The surface that this binder covers on its target, a SnoaL-like domain protein, is mainly the exposed side of a helix, where small nonpolar patches lie among charged side chains. The binder is a helical minibinder of 70 residues.

Target sequence: MGNLEIRTALDRHWEFTGIDIDKSHEIYRDDVIVEFPQSGERISGKKNLYELRKHYPAKLGFKVLRTRGEGTLWVTEYIITYDGRPVNVACIMEFIDEKIAHETLYFGDPFEPPEWRSKWVEKPN

Starting binder sequence: SRRERIERLLERLADLRAELRRKGRDSREFRARAIELRYDFLKSPKTEESLAEFEREFAALVAEMERYAR

Here is the predicted structure of the unmutated complex.
């Protein structure tokens, strides 16, 4: 299992996420598990994952920030928008045979920078 | 060599992507096409024929991208 092959498959996945549901789901194993630890939910199987995403009740946008990893463990950070409202996402993917066997998603709402630390931080453009 | 030419094409594509990003110009279609070409090539047998086809198609894509970037 090569890092180049997995990276190329991930680049393709993110390129078509939100654009071509068939192409963006080719990377998943049929028996994939997708977990949402914050809600305590899991999706068992690619069929259920596909149907959930096909019927999502909001207009979704995706902006990938970076994808990092090697071997079987890869992490993508991205911004998802729900009808324009942005949420930060950490997406943890574990591979078997160049397909995703397990995906874990953490969602983070943006918050106002607190003033008490303003002199030590900057806001990148 | 063909491998050297392919390596230069990949480097050229990376440079063009960086240039378009700095200029704020949309290159999503070119990126998607490049990704599909690389994906299909990685799944194919590595023969002189498949290498030649990849070089030809990728060079054509880079040339289109160069014209767009002007």
């Amino acid at each position: 299992m090569g890092n180049l092959e997995i990276r190329t498959a991930l680049d393709r996945h993110w390129e078509f996420t939100g654009i071509d549901i068939d192409k963006s789901h080719e990377i998943y194993r049929d028996d994939v598990i997708v977990e949402f630890p914050q809600s305590g939910e899991r999706i068992s199987g690619k069929k259920n994952l596909y149907e959930l995403r096909k019927h999502y009740p909001a207009k979704l946008g995706f902006k990938v920030l970076r994808t990092r990893g090697e071997g079987t463990l890869w992490v993508t950070e991205y911004i998802i928008t729900y009808d324009g409202r942005p949420v930060n996402v950490a997406c943890i993917m574990e591979f078997i045979d160049e397909k995703i066997a397990h995906e874990t998603l953490y969602f983070g709402d943006p918050f106002e920078p607190p003033e008490w630390r303003s002199k030590w931080v900057e806001k990148p453009n | 060599s063909r491998r050297e030419r392919i390596e230069r094409l990949l480097e050229r594509l990376a440079d063009l992507r960086a240039e378009l990003r700095r200029k704020g110009r949309d290159s999503r279609e070119f990126r998607a096409r490049a990704i599909e070409l690389r994906y299909d090539f990685l799944k194919s047998p590595k023969t002189e024929e498949s290498l030649a086809e990849f070089e030809r198609e990728f060079a054509a894509l880079v040339a289109e991208m160069e014209r767009y970037a002007r």

At the outset, the binder's second helix supplies the interface. L42 lies against target L4 and T8, Y39 against target T8, A9 and R12, and I35 across target D11, R12 and E15. R31 forms a salt bridge with target E15, which A32 also touches. E36 pairs with target R12 and K23 and rests against target F16, while K43 pairs with target E98. Throughout, residues not labelled as the target's belong to the binder.

All structures here, and all verdicts on whether a mutation strengthens, weakens or maintains binding, come from computation rather than measurement. Each round mutates the parent sequence, the best design so far, and is compared with it.

Round 1 makes F54T, a predicted gain that is carried forward. Neither the aromatic ring nor the small polar threonine at this third-helix position keeps contact with the target. R38 now settles against target T8, so the benefit may be indirect.

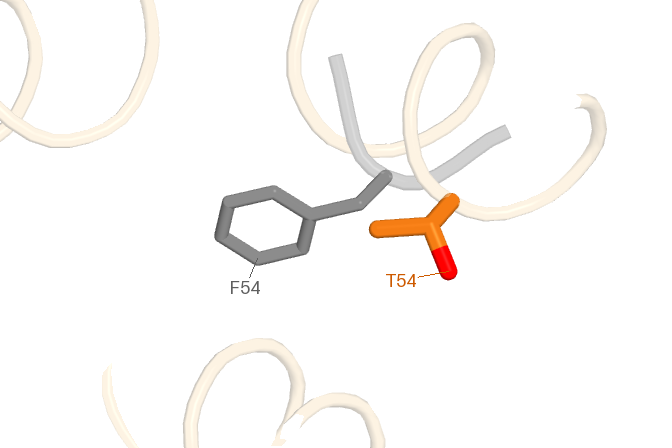
F54T, with the old side chain gray and the new one orange; target residues, blue in close-ups, are too distant to appear here. Dashes in these pictures mark polar contacts in a single prediction; the text follows the consensus of the predictions, so the two can differ.

Round 2, R31K+A32D+I35L, is predicted to destabilize the complex and is set aside. The binder sits differently: K31 still touches target E15 but without the salt bridge, D32 loses that contact, and L35 exchanges target D11 for target F16. Weakening an ion pair while placing a carboxylate near the target's glutamate could explain the loss, though the mutations are not tested separately.

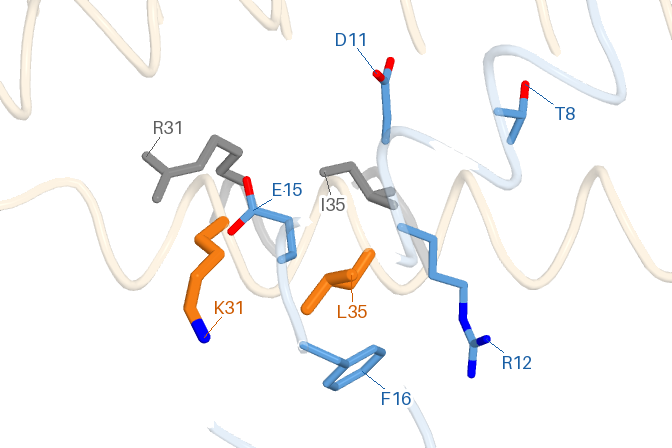
I35L and R31K beside target T8, D11, R12, E15 and F16.

In round 3, E36T+R38N gives a large predicted loss. The variant cannot be placed reliably on the target, so its contacts are unknown. Short, neutral threonine cannot reproduce the salt bridges of E36 with target R12 and K23, and asparagine may fall short of target T8, which R38 reaches.

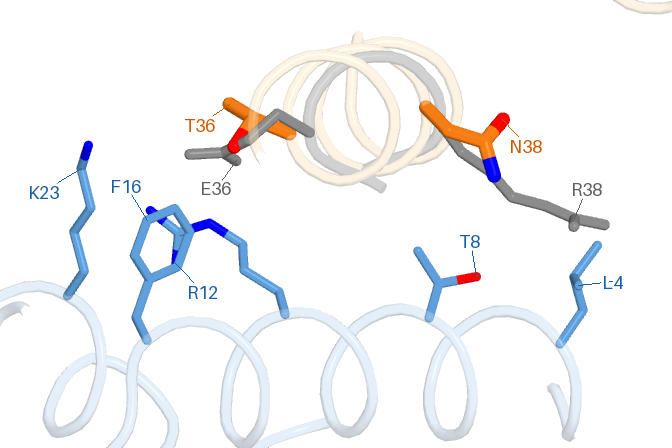
E36T and R38N with target L4, T8, R12, F16 and K23.

Round 4 tests A14I alone, and the result is a predicted loss. This first-helix alanine has no lasting contact with the target, and with the bulkier isoleucine the binding arrangement becomes uncertain. The contacts offer no explanation, and the parent sequence stands.

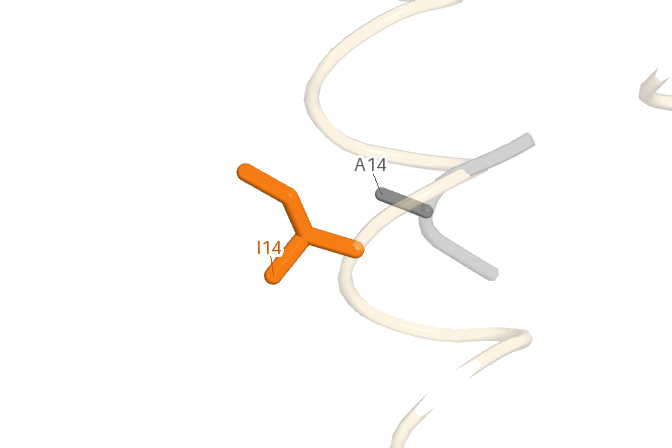
A14I, with no target residue near enough to be drawn.

Round 5 combines E36L+L42F+K43R and is predicted to destabilize the complex greatly. No dependable model of the bound variant emerges. Leucine removes the charge facing target R12 and K23, phenylalanine adds bulk against target L4, E5 and T8, and arginine reshapes the partner of target E98. The lost charge is a plausible cause, echoing round 3.

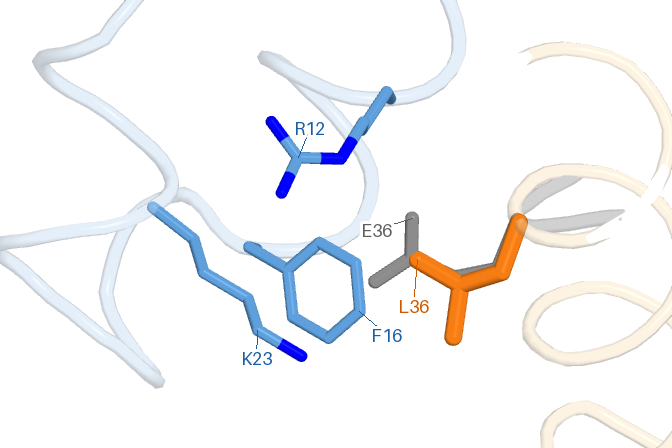
E36L near target R12, F16 and K23, with the variant superimposed on the earlier design's pose.

Round 6 introduces A14I+L20A+M65H, a large predicted gain, and the variant becomes the parent sequence. The first helix joins the interface: I14 and L10 meet target L4, and R17 pairs with target E15. On the second helix, R38 gains a salt bridge with target D11, while A32 leaves target E15.

Aliphatic side chains suit an exposed leucine because they shield it from water. Yet A14I alone was unfavorable, and positions 20 and 65, in the first and third helices, have no steady target contact before or after. One or both of those mutations may adjust the helical bundle so that the first helix can engage.

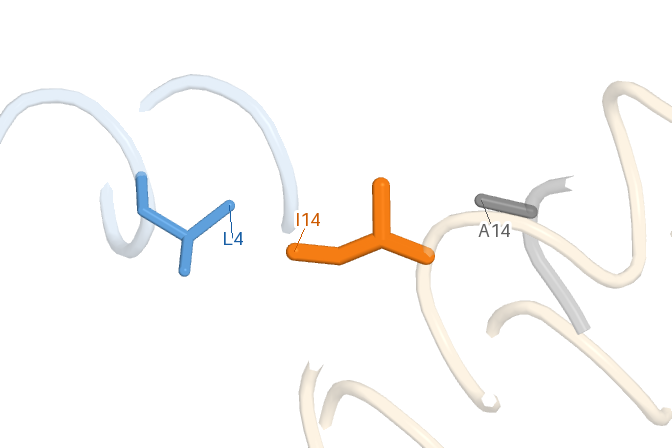
A14I and target L4, with the old binder superimposed on the new pose.

Round 7, L10M+R17G+E36L, brings a large predicted loss. M10 stays on target L4, but G17 gives up the salt bridge with target E15, and L36 keeps none of the contacts with target R12, F16 and K23. The binder shifts, I14 moves from target L4 to target R7, and R21 takes up pairing with target E15. These adjustments apparently fail to compensate, and flexible glycine may also weaken the first helix.

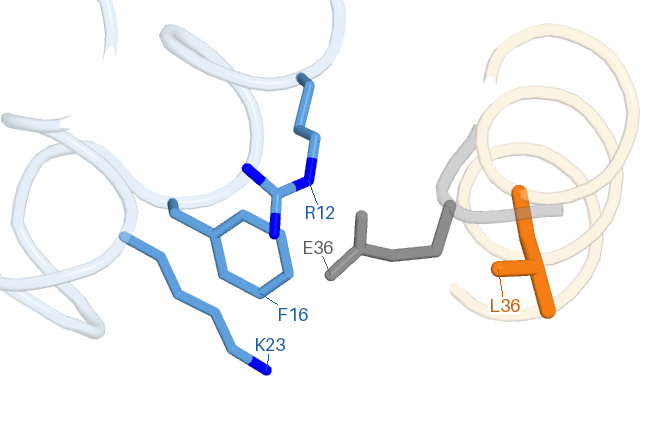
E36L alongside target R12, F16 and K23.

In round 8, the single mutation R31Q is predicted to destabilize the complex strongly. Arginine both lies against target E15 and complements its charge, whereas neutral glutamine only grazes it. Nearby, I35 loses target E15, and I14 and L42 lose target L4, despite new first-helix contacts with target M1, R7 and D11. With no other mutation involved, the loss belongs to position 31, probably through its salt bridge.

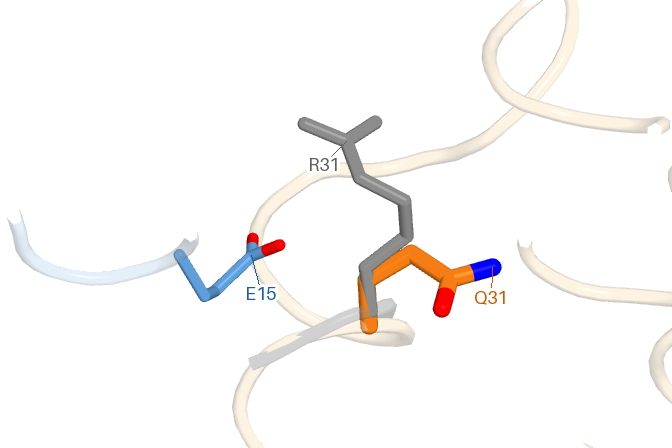
R31Q opposite target E15.

Round 9 makes R31A+Y39Q+L42H, with a large predicted loss and no well-defined complex. Alanine removes the charge that pairs with target E15. Glutamine replaces the ring covering target T8, A9 and R12, and histidine brings polarity to the position facing target L4 and T8. Any of these could contribute.

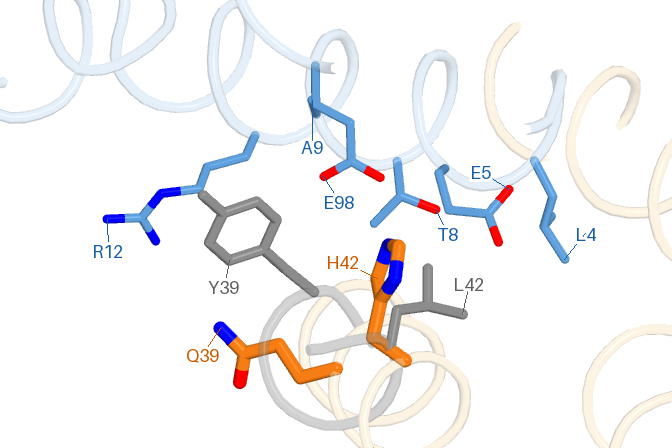
L42H and Y39Q among target L4, E5, T8, A9, R12 and E98.

For round 10, R21K+L42F, the outcome is a large predicted loss. F42 retains the leucine's contacts with target L4 and T8 and extends to target E5. K21 brushes target V64, where the arginine had no steady partner, and R17 loses its salt bridge with target E15. These modest changes do not clearly account for so great a drop.

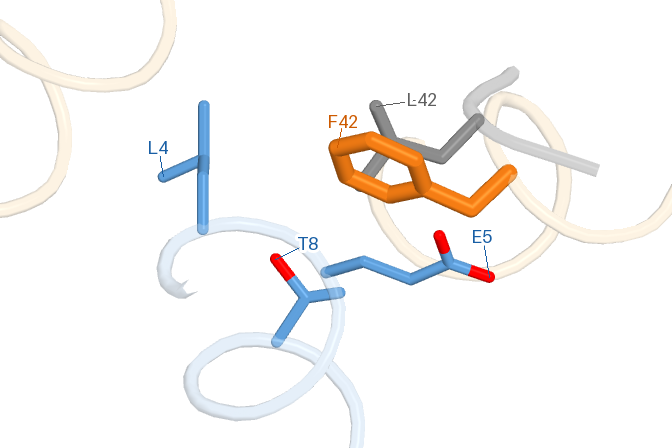
L42F with target L4, E5 and T8.

Round 11 pairs R31K+A32H and is predicted to destabilize the complex severely. The variant's position on the target is unresolved. Lysine keeps the positive charge but lacks the flat guanidinium group that arginine offers target E15, and histidine may crowd target F16, against which A32 fits. Both explanations remain conjecture.

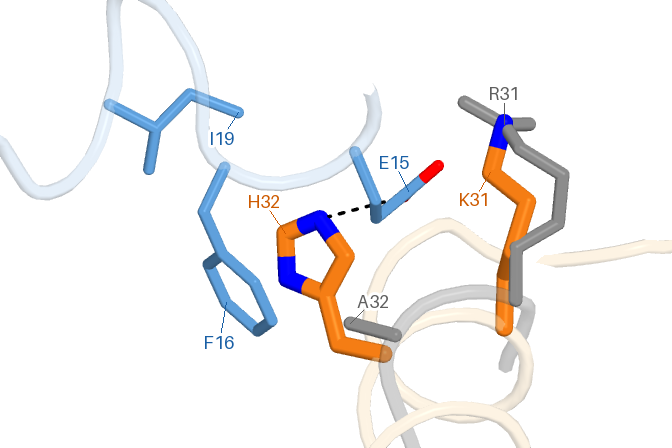
A32H and R31K near target E15, F16 and I19.

Round 12, R28D+I35L+E36A, produces a large predicted loss, again without a trustworthy bound structure. In the parent sequence, R28 touches target I19, I35 spans target T8, D11, R12 and E15, and E36 pairs with target R12 and K23. The variant reverses one charge, removes another and alters the branching of a central side chain, so the cause cannot be assigned.

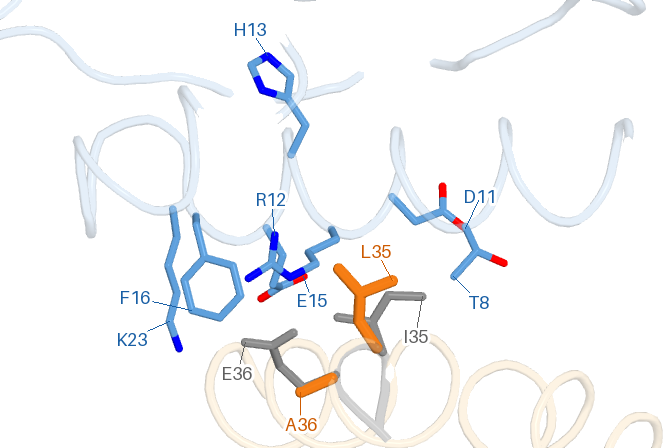
I35L and E36A facing target T8, D11, R12, E15, F16 and K23, with the variant overlaid on the earlier design's pose.

In round 13, L10E+E36Y+L42T is predicted to destabilize the complex greatly. The new contacts cannot be established. Both leucines help cover target L4, a task poorly suited to charged glutamate or small threonine, and tyrosine lacks the charge to pair with target R12 and K23. The parent sequence is still that of round 6.

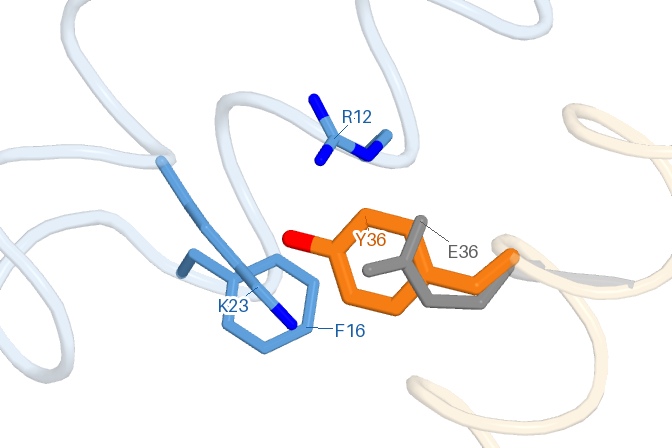
E36Y with target R12, F16 and K23, the variant being overlaid on the earlier design's pose.

Round 14 makes L10I+L42F, a predicted gain, and both mutations are kept. I10 remains on target L4, and F42 adds target E5 to its hold on target L4 and T8. E7 and E11 also close in on target L4, while I14 moves from there to target R7. A32 leaves target F16, and R17 no longer pairs with target E15.

Fuller enclosure of the target's leucine is a plausible source of the gain. Round 10 had the same phenylalanine and lost the same salt bridge, so the outcome appears to depend on the accompanying mutation.

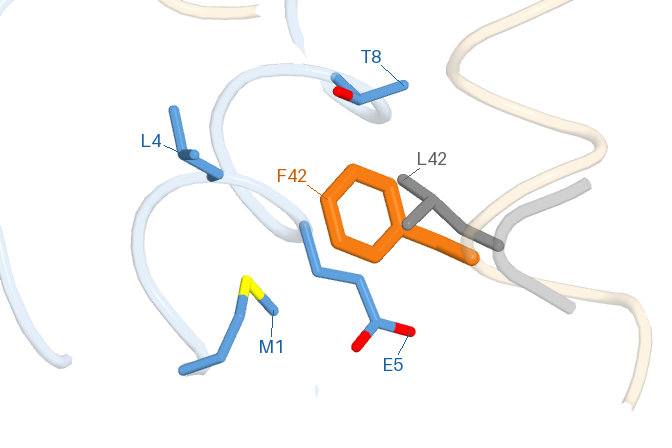
L42F beside target M1, L4, E5 and T8.

Round 15, R8A+R28A, leaves predicted binding essentially unchanged and is not adopted. Position 8 has no steady target partner in either form. A28 forfeits the salt bridge that R28 makes with target E15 in this parent sequence, while Y39 gains contact with target T8. That bridge seems dispensable, perhaps because R31 serves the same glutamate.

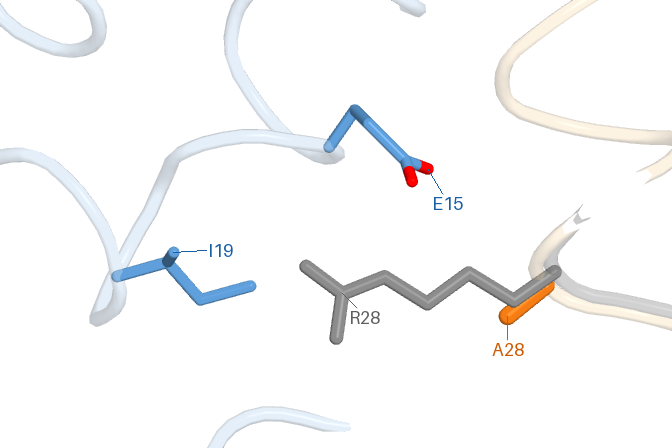
R28A with target E15 and I19.

Round 16 tests E7N, which is predicted to be about neutral, so the parent sequence stays. Asparagine rests against target L4 as glutamate does, suggesting that this first-helix contact does not need a negative charge.

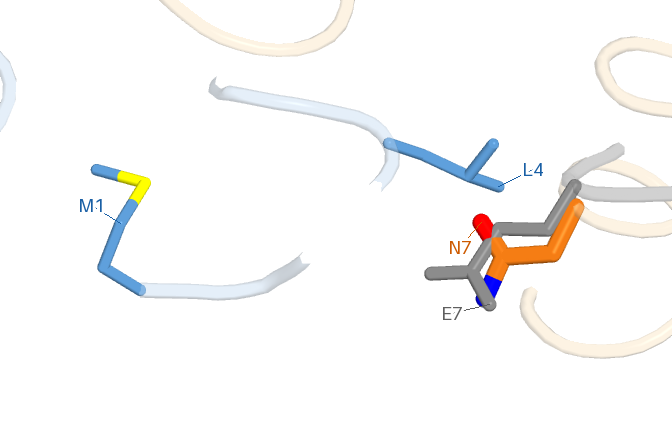
E7N next to target M1 and L4.

Round 17, A18E+R28K+E64A, is predicted to stabilize the complex and is adopted. Where A18 had no steady contact, E18 reaches from the first helix to form a salt bridge with target R7. K28 drops the arginine's bridge to target E15, and position 64 stays out of the interface. R21 now lies close to target R7, a like charge that the new carboxylate may offset. E18 is the likeliest contributor, though it is not tested alone.

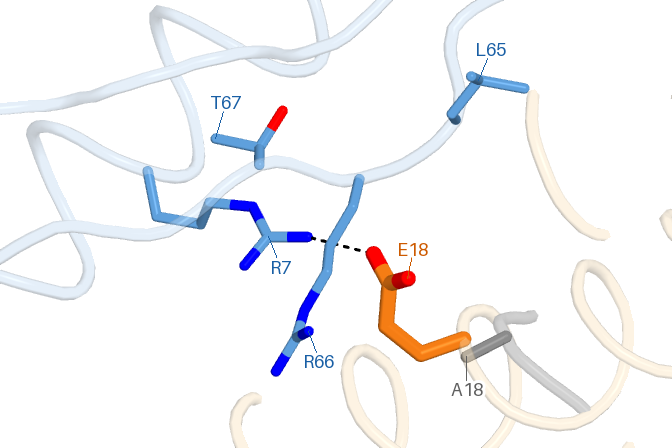
A18E with target R7, L65, R66 and T67.

The best design overall is that of round 17, a large predicted gain over the start with a confidently modelled interface. It carries L10I+A14I+A18E+L20A+R28K+L42F+F54T+E64A+M65H.

Final binder sequence: SRRERIERLIERLIDLREEARRKGRDSKEFRARAIELRYDFFKSPKTEESLAETEREFAALVAAHERYAR

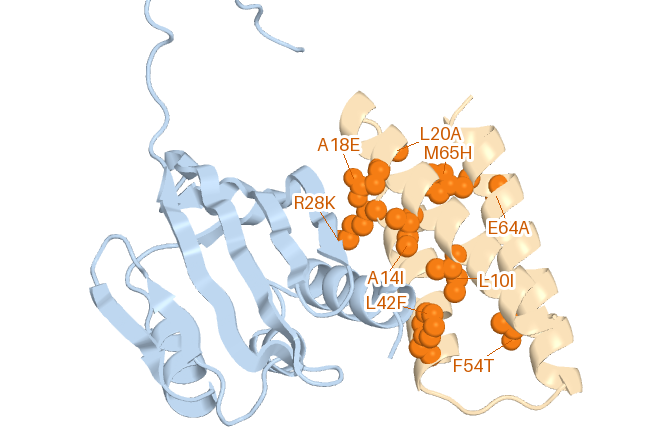
The whole final complex, with the target pale blue, the binder pale orange and side chains that differ from the start as orange spheres.

For this target, the predictions favor a binder that engages with two helices, surrounding target L4 and matching the charges farther along. Nonpolar side chains at positions 10 and 42, here isoleucine and phenylalanine, cover that leucine with help from positions 7 and 11. I14 lies along target R7, I35 across target D11, R12 and E15, and Y39 against target R12, while R21 reaches the strand residues V64 and L65 of the target. Among the charge pairs, arginine at 31 opposite target E15 has the most direct support, accompanied by R38 opposite target D11 and E18 opposite target R7.

The predictions disfavor replacing R31 and, on the weaker evidence of combined mutations, placing polar residues at 10 or 42, leucine at 35, or shorter side chains at 38 or 39. Keeping E36 is prudent, since every combination replacing it gives a large predicted loss, although it is not among the final contacts. Positions 7, 8 and 28 appear more tolerant. Added bulk at 14 or 42 is favored only in certain combinations, so such mutations are best judged together with the rest of the sequence.